# Designing a minibinder against bile acid 7-alpha dehydratase

The target is bile acid 7-alpha dehydratase from Oceanospirillales.

Target sequence: MTLEERIEKLEALEDIRQLKHRYLNACDLKEVEAIRDCFAEGDIVIDYGPIGLFKDRDSFVGLFQEMACHDHVIDLHHGANPEIEVDGNQASARWALYYFNINGDTGATRQLGGFYQDEYRRIAGSWRIIKTTFKAHSISE

Starting binder sequence: VLTPEERETERRMRRLRARIRELREAMAESGDSSNAGGAMEFAAWLLEDALEELEKKSRRSKRRR

The predicted pose of the binder on its target:
Amino acid sequence: MTLEERIEKLEALEDIRQLKHRYLNACDLKEVEAIRDCFAEGDIVIDYGPIGLFKDRDSFVGLFQEMACHDHVIDLHHGANPEIEVDGNQASARWALYYFNINGDTGATRQLGGFYQDEYRRIAGSWRIIKTTFKAHSISE
Amino acid sequence: VLTPEERETERRMRRLRARIRELREAMAESGDSSNAGGAMEFAAWLLEDALEELEKKSRRSKRRR
Repeated sequence: MTLEERIEKLEALEDIRQLKHRYLNACDLKEVEAIRDCFAEGDIVIDYGPIGLFKDRDSFVGLFQEMACHDHVIDLHHGANPEIEVDGNQASARWALYYFNINGDTGATRQLGGFYQDEYRRIAGSWRIIKTTFKAHSISE
Repeated sequence: VLTPEERETERRMRRLRARIRELREAMAESGDSSNAGGAMEFAAWLLEDALEELEKKSRRSKRRR
């Protein structure tokens, strides 16, 4: 592998980390267009288990607005411990998630731990999420 | 007669009600388990909160008529 190929792979790894962090931050900050832009256009897979299965980014963003875009919904998503594999314009990753939620009206809290399994594609020079599956591992109040 | 916005709100409420029904049925079939039951309960809580917000919006819109 040439020096240039090694650098390109490291840049892809970092770009994918930034993509996932941008997605999680946008969810917490309710930046709906930033969330949408993390996903590819057209057919994708978002499988969040009991929350739902979405086959395009617009249907997911629609539900996200209904569930999360309220003043009392105070979220924090911390993605960590990524294991990322890059193969040209395709990539996959496993991410740990720590999620913390406060209801701003009642003060009730909930915590969720789990794992994302993601697939990414580089499209027109930018990485996008094309598949994301989440499985809960632990839940606490 | 509903406005376009009111029709959209009604469609969203119908989708959430159907989703919640499916989830509640799945919860009843699986029984109580620490991880699966907790994940389904967490999802139900979020979806029911979203439905309540839409129902409030629908009631406010109808009162302004």

All structures and binding effects described here are inferred by computation, and none has been measured.

## Step 1: L47F and L54Y

These two replacements in the binder's second helix are together predicted to strengthen binding, and both carry forward. Binder Leu47 rests against target Met67, while the larger Phe47 also reaches target Ile51. Binder Leu54 only grazes target Glu66, but Tyr54 lies against both that residue and His70.

The aromatic rings plausibly cover more of the target than the leucines do, though their contributions cannot be separated. Nearby, binder Asp49 switches its hydrogen bond from target His72 to Asn103.

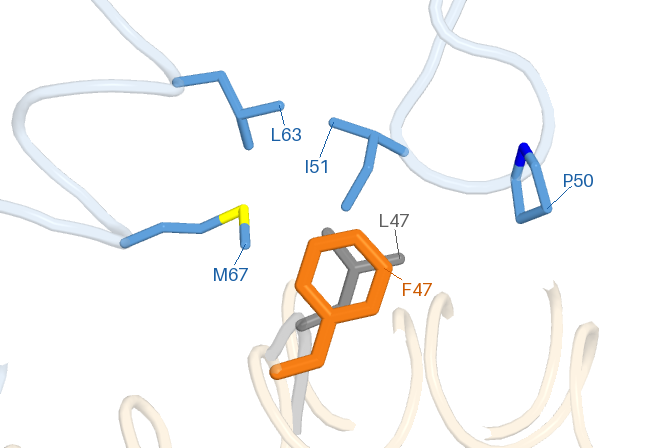
L47F beside target Pro50, Ile51, Leu63 and Met67, with the old side chain in gray, the new one in orange and target residues in blue. Here and below, any dashes link polar atoms that lie close in one sampled model; the text follows the consensus of the predictions, so the two can differ.

## Step 2: A50G

A50G is predicted to strengthen binding and joins the running best. Binder Ala50 sits against target Met67, whereas Gly50 hardly meets Met67 or Glu66. The binder also repositions: its Leu16 reaches target Met67 and its Glu41 reaches Ile139, while its Arg15 loses a salt bridge to Glu66 and its Leu23 leaves Pro50.

Glycine usually costs a helix some stability. Here, removing a methyl group may let the binder settle more favorably on the target.

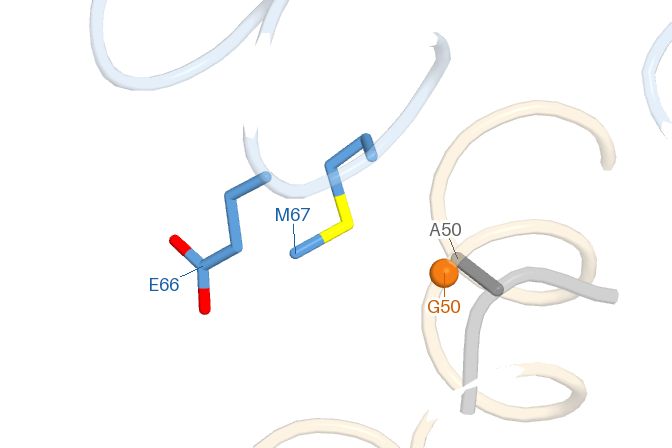
A50G near target Glu66 and Met67.

## Step 3: Y54W and K56A

Compared with the running best, this pair is predicted to weaken binding and is set aside. Binder Trp54 touches target Glu66 and Met67 but lacks the hydrogen bond that Tyr54 makes to Glu66. Binder Ala56 has no lasting contact, where Lys56 hydrogen-bonds to target His72 and forms a salt bridge with Asp105. Both replacements remove polar interactions, and either could account for the decline.

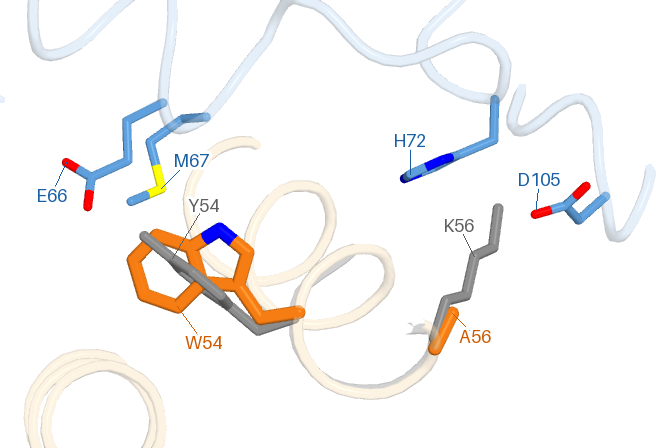
Y54W and K56A with target Glu66, Met67, His72 and Asp105.

## Step 4: A43K and L46Y

Together, A43K and L46Y are predicted to weaken binding greatly, so neither is kept. In the running best, binder Ala43 fits against target Pro50 and Ile51, and binder Leu46 against Ile51 and Met67. The variant cannot be placed reliably on the target, leaving its contacts unknown. A long, charged lysine or a bulky, hydroxyl-bearing tyrosine may fit poorly on this nonpolar patch.

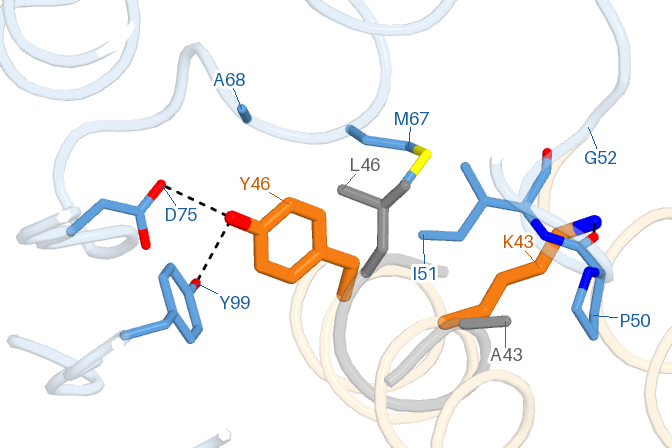
A43K and L46Y amid target residues including Pro50, Ile51, Met67 and Tyr99.

## Step 5: G38D and E41D

A large weakening of binding is predicted for these two aspartates, and the running best stands. Binder Gly38 skims target Leu112, Ala136 and Ile139, while Asp38 presses against Ile139. Binder Glu41 touches target Ile139 near the like-charged Glu141, while Asp41 forms a salt bridge with Arg110.

Despite that new bridge, binder Phe42 loses target Phe134, and binder Trp45 loses Gln111 and Leu112. A carboxylate in the space left by glycine may disturb these aromatic contacts, but G38D is not tested alone.

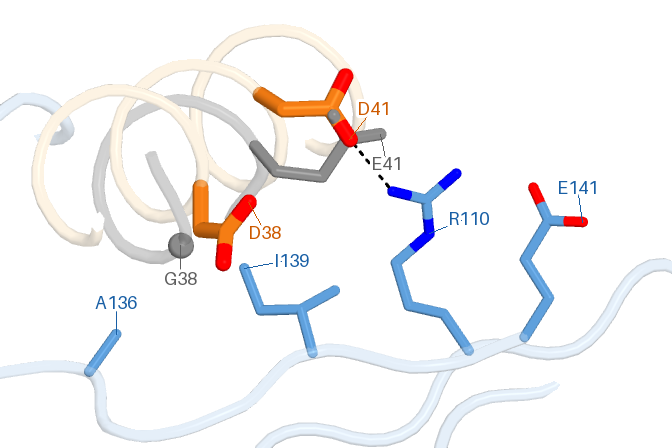
G38D and E41D near target Arg110, Ala136, Ile139 and Glu141.

## Step 6: E41L and E48Q

This combination is predicted to weaken binding severely and is dropped. The model finds no dependable arrangement for the complex, and the old contacts do not explain why. Leucine at binder position 41 would seem to suit target Ile139 and remove a repulsion with Glu141, and binder Glu48 makes only glancing contact with target Arg110.

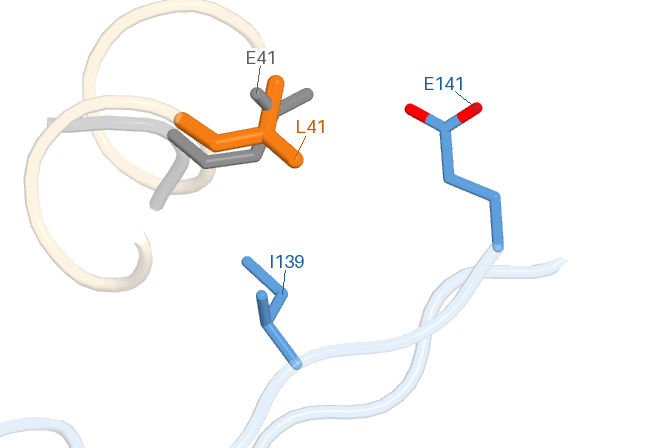
E41L beside target Ile139 and Glu141.

## Step 7: D49K

On its own, D49K is predicted to weaken binding sharply, so the aspartate stays. Binder Asp49 forms a salt bridge with target Arg110, lies against Val73 and makes a backbone hydrogen bond with His72. With Lys49, the binder's placement becomes uncertain. The likely cause is that charge reversal removes the salt bridge and brings a longer, positive side chain near the target's arginine.

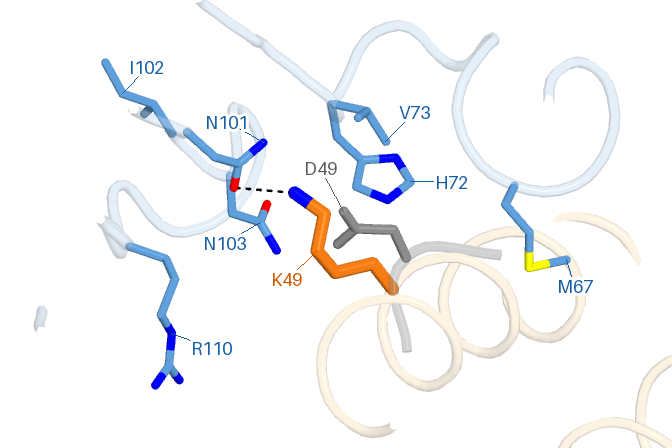
D49K among target residues including His72, Val73, Asn103 and Arg110.

## Step 8: A39D and M40L

The pair A39D and M40L is predicted to strengthen binding, giving a new running best. Binder Ala39 touches only target Pro50. Asp39 keeps that contact, adds Lys135 and Ala136, and hydrogen-bonds to the Ala136 backbone. Binder Leu40 rests on target Pro50, as Met40 does.

Binder Trp45 loses its contacts with target Glu141, and binder Glu41 no longer sits close to that like charge. Fastening a short polar side chain to the target's strand is a plausible source of the gain, although M40L may contribute too.

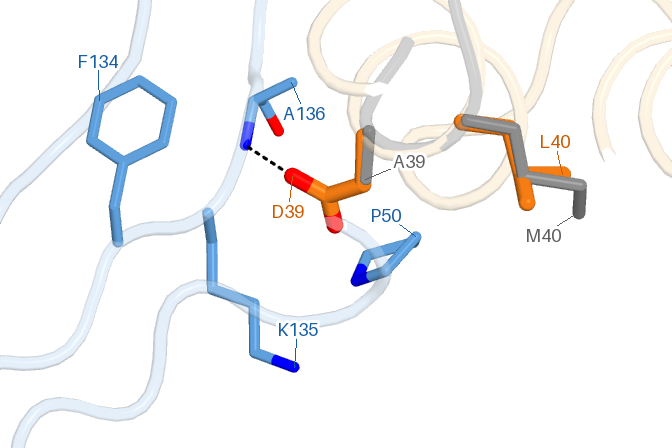
A39D and M40L with target Pro50, Phe134, Lys135 and Ala136.

## Step 9: N35F and E53D

These replacements are predicted to leave binding about the same and are not adopted. Binder Asn35 brushes target Ala136, His137 and Ile139, while Phe35 settles against His137. Binder Asp53 keeps the contact that Glu53 has with target His70. The added ring contact brings no evident benefit in this pairing.

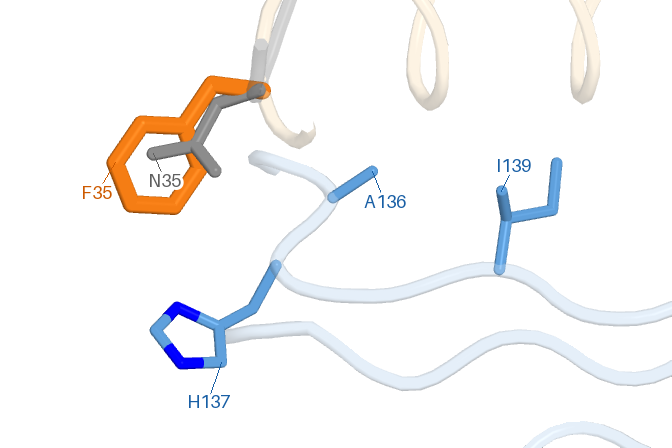
N35F near target Ala136, His137 and Ile139.

## Step 10: F42L

Binding is predicted to weaken greatly with F42L, and the running best keeps its phenylalanine. Binder Phe42 nestles among target Ile51, Tyr99, Leu112 and Phe134, and the leucine variant yields no trustworthy complex. Leucine is also hydrophobic, so the site probably needs the size and flat shape of the ring as well.

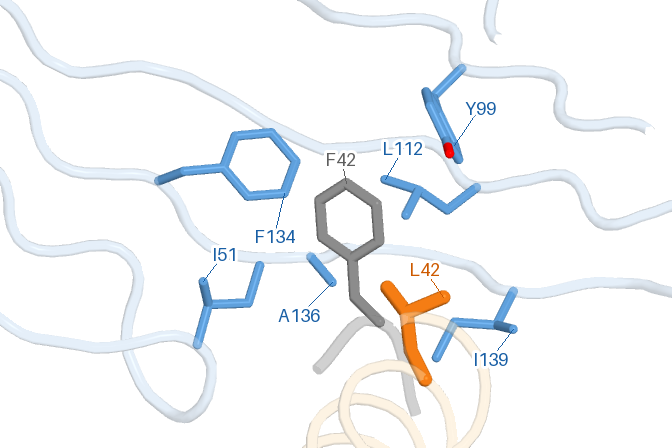
F42L surrounded by target Ile51, Tyr99, Leu112, Phe134, Ala136 and Ile139.

## Step 11: R12A and N35F

Little change in binding is predicted for R12A with N35F, so the running best is retained. In the binder's first helix, Ala12 gives up the salt bridge from Arg12 to target Glu66 and makes no stable contact. Binder Phe35 again lies against target His137. Either the bridge contributes little or the ring offsets its loss.

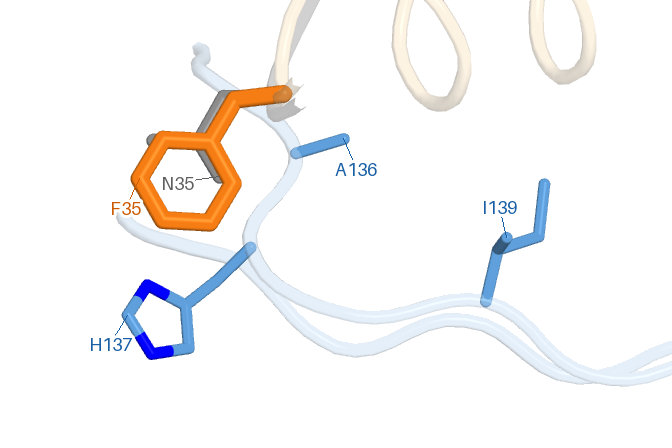
N35F alongside target Ala136, His137 and Ile139.

## Step 12: W45R and F47I

This pair is predicted to weaken binding by a wide margin and is discarded. Binder Trp45 spans target Tyr99, Arg110, Gln111 and Leu112, but Arg45 turns to Glu141 and forms a salt bridge. Binder Ile47 keeps target Met67 and loses the Ile51 contact made by Phe47.

The binder moves, and its Asp39 loses the hydrogen bond to target Ala136. The new charge pair appears to be a poor exchange for the surface covered by the two aromatic side chains.

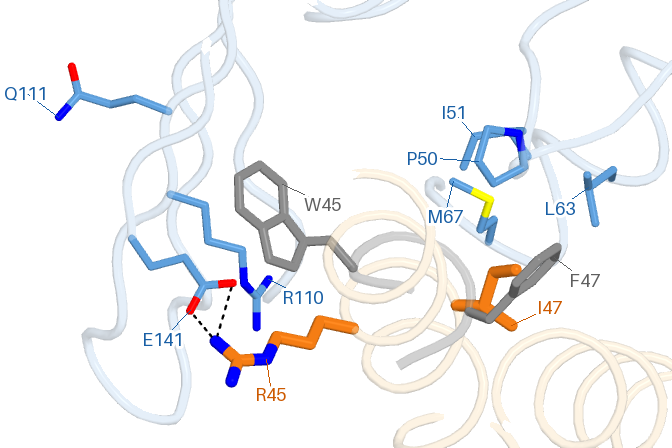
W45R and F47I with target residues including Ile51, Met67, Arg110, Gln111 and Glu141.

## Step 13: D32E and E53D

Exchanging these acidic residues is predicted to leave binding essentially unchanged, and neither replacement carries forward. Binder Asp32, in a loop, only skirts target Ser140, and Glu32 finds no steady partner. Binder Asp53 still meets target His70. Both charges are preserved and little contact changes, which fits the outcome.

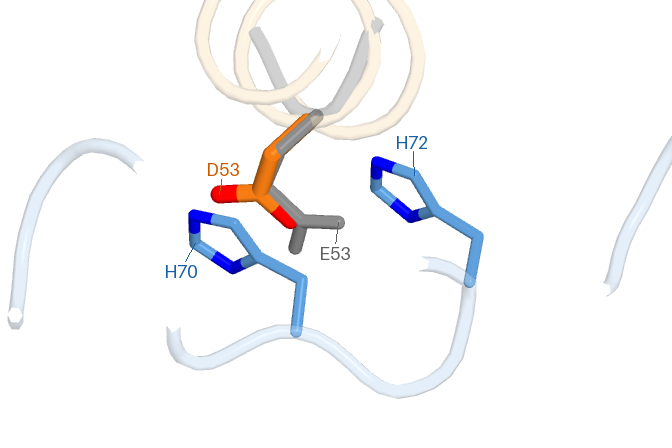
E53D beside target His70 and His72.

## Step 14: N35F

Alone, N35F is predicted to have no appreciable effect on binding, so the running best keeps Asn35. Binder Phe35 once more makes a contact with target His137 that seems to add little. This suggests that the ring hides no real loss in step 11, and that the binder's Arg12 salt bridge is dispensable.

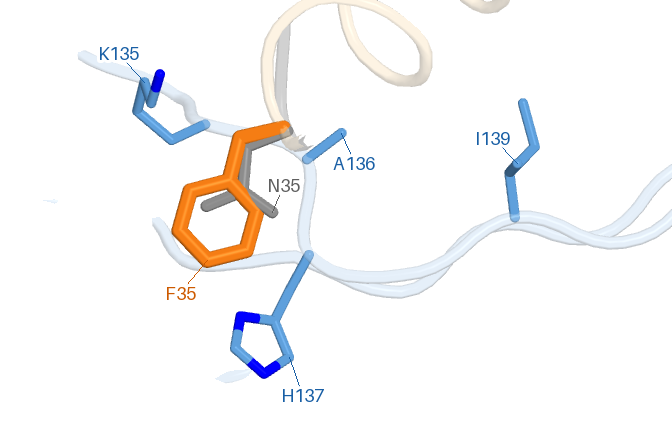
N35F with target Lys135, Ala136, His137 and Ile139.

## Step 15: D39M and W45G

D39M with W45G is predicted to weaken binding drastically, and both are set aside. Binder Met39 lies against target Pro50 and Ile51, giving up the hold that Asp39 has on Lys135 and Ala136. Binder Gly45 makes a backbone hydrogen bond with target Arg110 but has no side chain to cover the tryptophan's site.

As the binder shifts, its Phe42 also loses target Phe134. The lost ring and the lost hydrogen bond to target Ala136 may both matter.

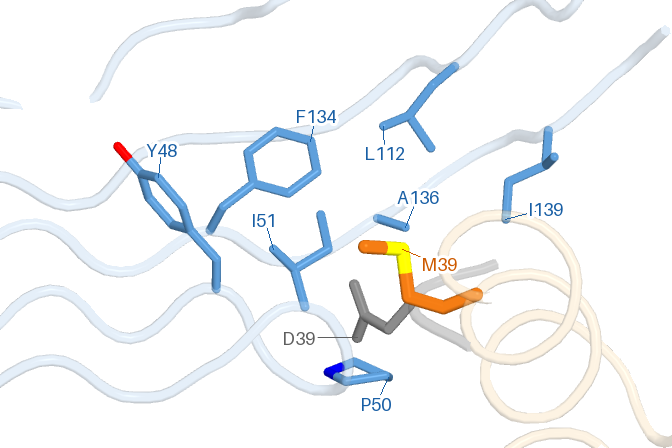
D39M among target residues including Pro50, Ile51, Phe134 and Ala136.

## Step 16: W45N

The single replacement W45N is predicted to weaken binding greatly, so Trp45 remains. Binder Asn45 hydrogen-bonds to target Glu141 instead of covering Tyr99, Arg110, Gln111 and Leu112. The binder is displaced, separating its Leu16 from target Met67 and its Asp39 from Lys135 and the Ala136 backbone.

Losing the tryptophan is therefore enough for a large predicted decline. The arginine, glycine and asparagine variants all shift, which suggests that the broad indole ring helps seat the whole binder.

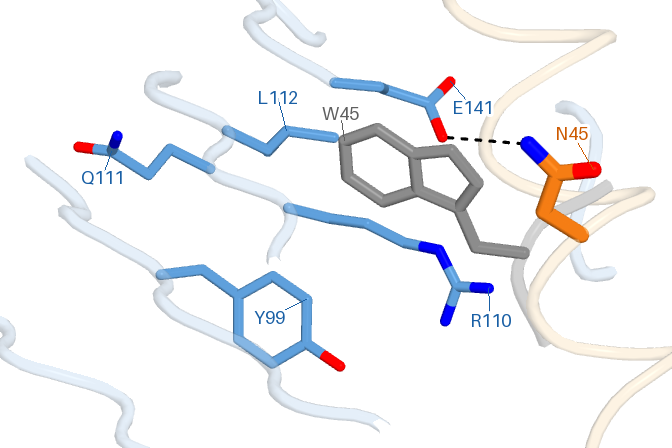
W45N near target Tyr99, Arg110, Gln111, Leu112 and Glu141.

## Step 17: E53D

By itself, E53D is predicted to leave binding about level with the running best and is not kept. Binder Asp53 maintains the contact with target His70, while binder Glu41 comes close to the like-charged target Glu141. As in steps 9 and 13, either acidic side chain seems to serve at binder position 53.

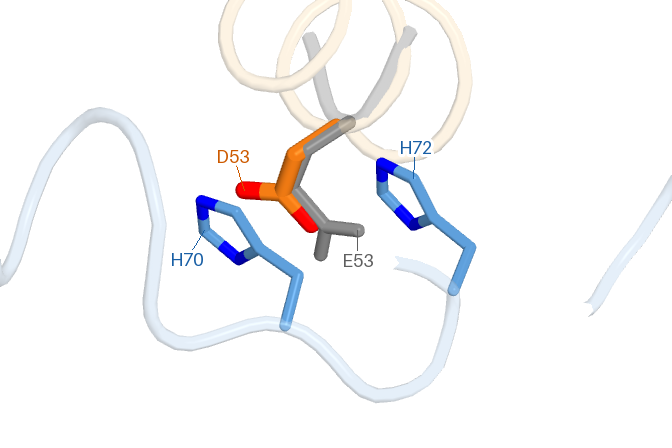
E53D next to target His70 and His72.

## The final design

The best design overall comes from step 8 and carries A39D, M40L, L47F, A50G and L54Y. It is predicted to bind far more strongly than the starting design, and its interface is modelled with confidence.

Final binder sequence: VLTPEERETERRMRRLRARIRELREAMAESGDSSNAGGDLEFAAWLFEDGLEEYEKKSRRSKRRR

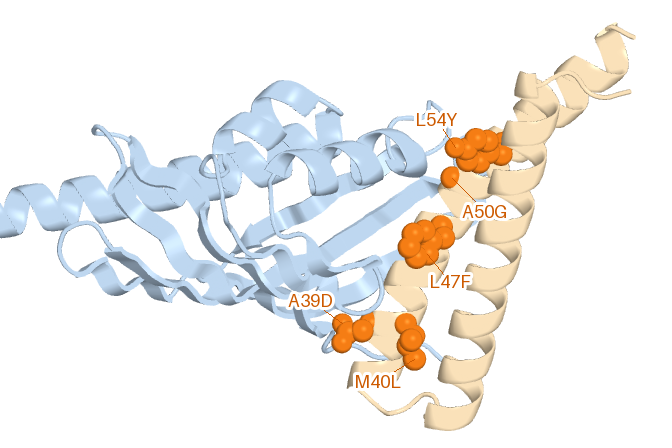
The whole final complex, with the target in pale blue, the binder in pale orange and side chains that differ from the start as orange spheres.

## What the target wants from a binder

The predictions favor a helix anchored by two aromatic side chains and an acid. Binder Phe42 fills the site formed by target Ile51, Tyr99, Leu112 and Phe134, and binder Trp45 covers target Tyr99 and Arg110 through Leu112. Binder Asp49 pairs with target Arg110. A single replacement at each of these positions greatly weakens predicted binding.

Along target Pro50, Ile51 and Met67, the favored binder has glycine at position 50, a small Ala43 and nonpolar Leu40, Leu46 and Phe47. Further out, it offers polar partners: Asp39 for the target's Ala136 backbone, Tyr54 for Glu66, and Lys56 for His72 and Asp105. Apart from Gly50, support for these choices comes only from paired replacements. Binder positions 12, 32, 35 and 53 appear tolerant of the changes tried.

The predictions argue against shrinking the binder's aromatic anchors, trading Trp45 for a polar contact with target Glu141, or placing a positive charge at binder position 49. More tentatively, they discourage adding bulk or charge at binder positions 38, 43 and 46, and replacing binder Glu41 or Glu48.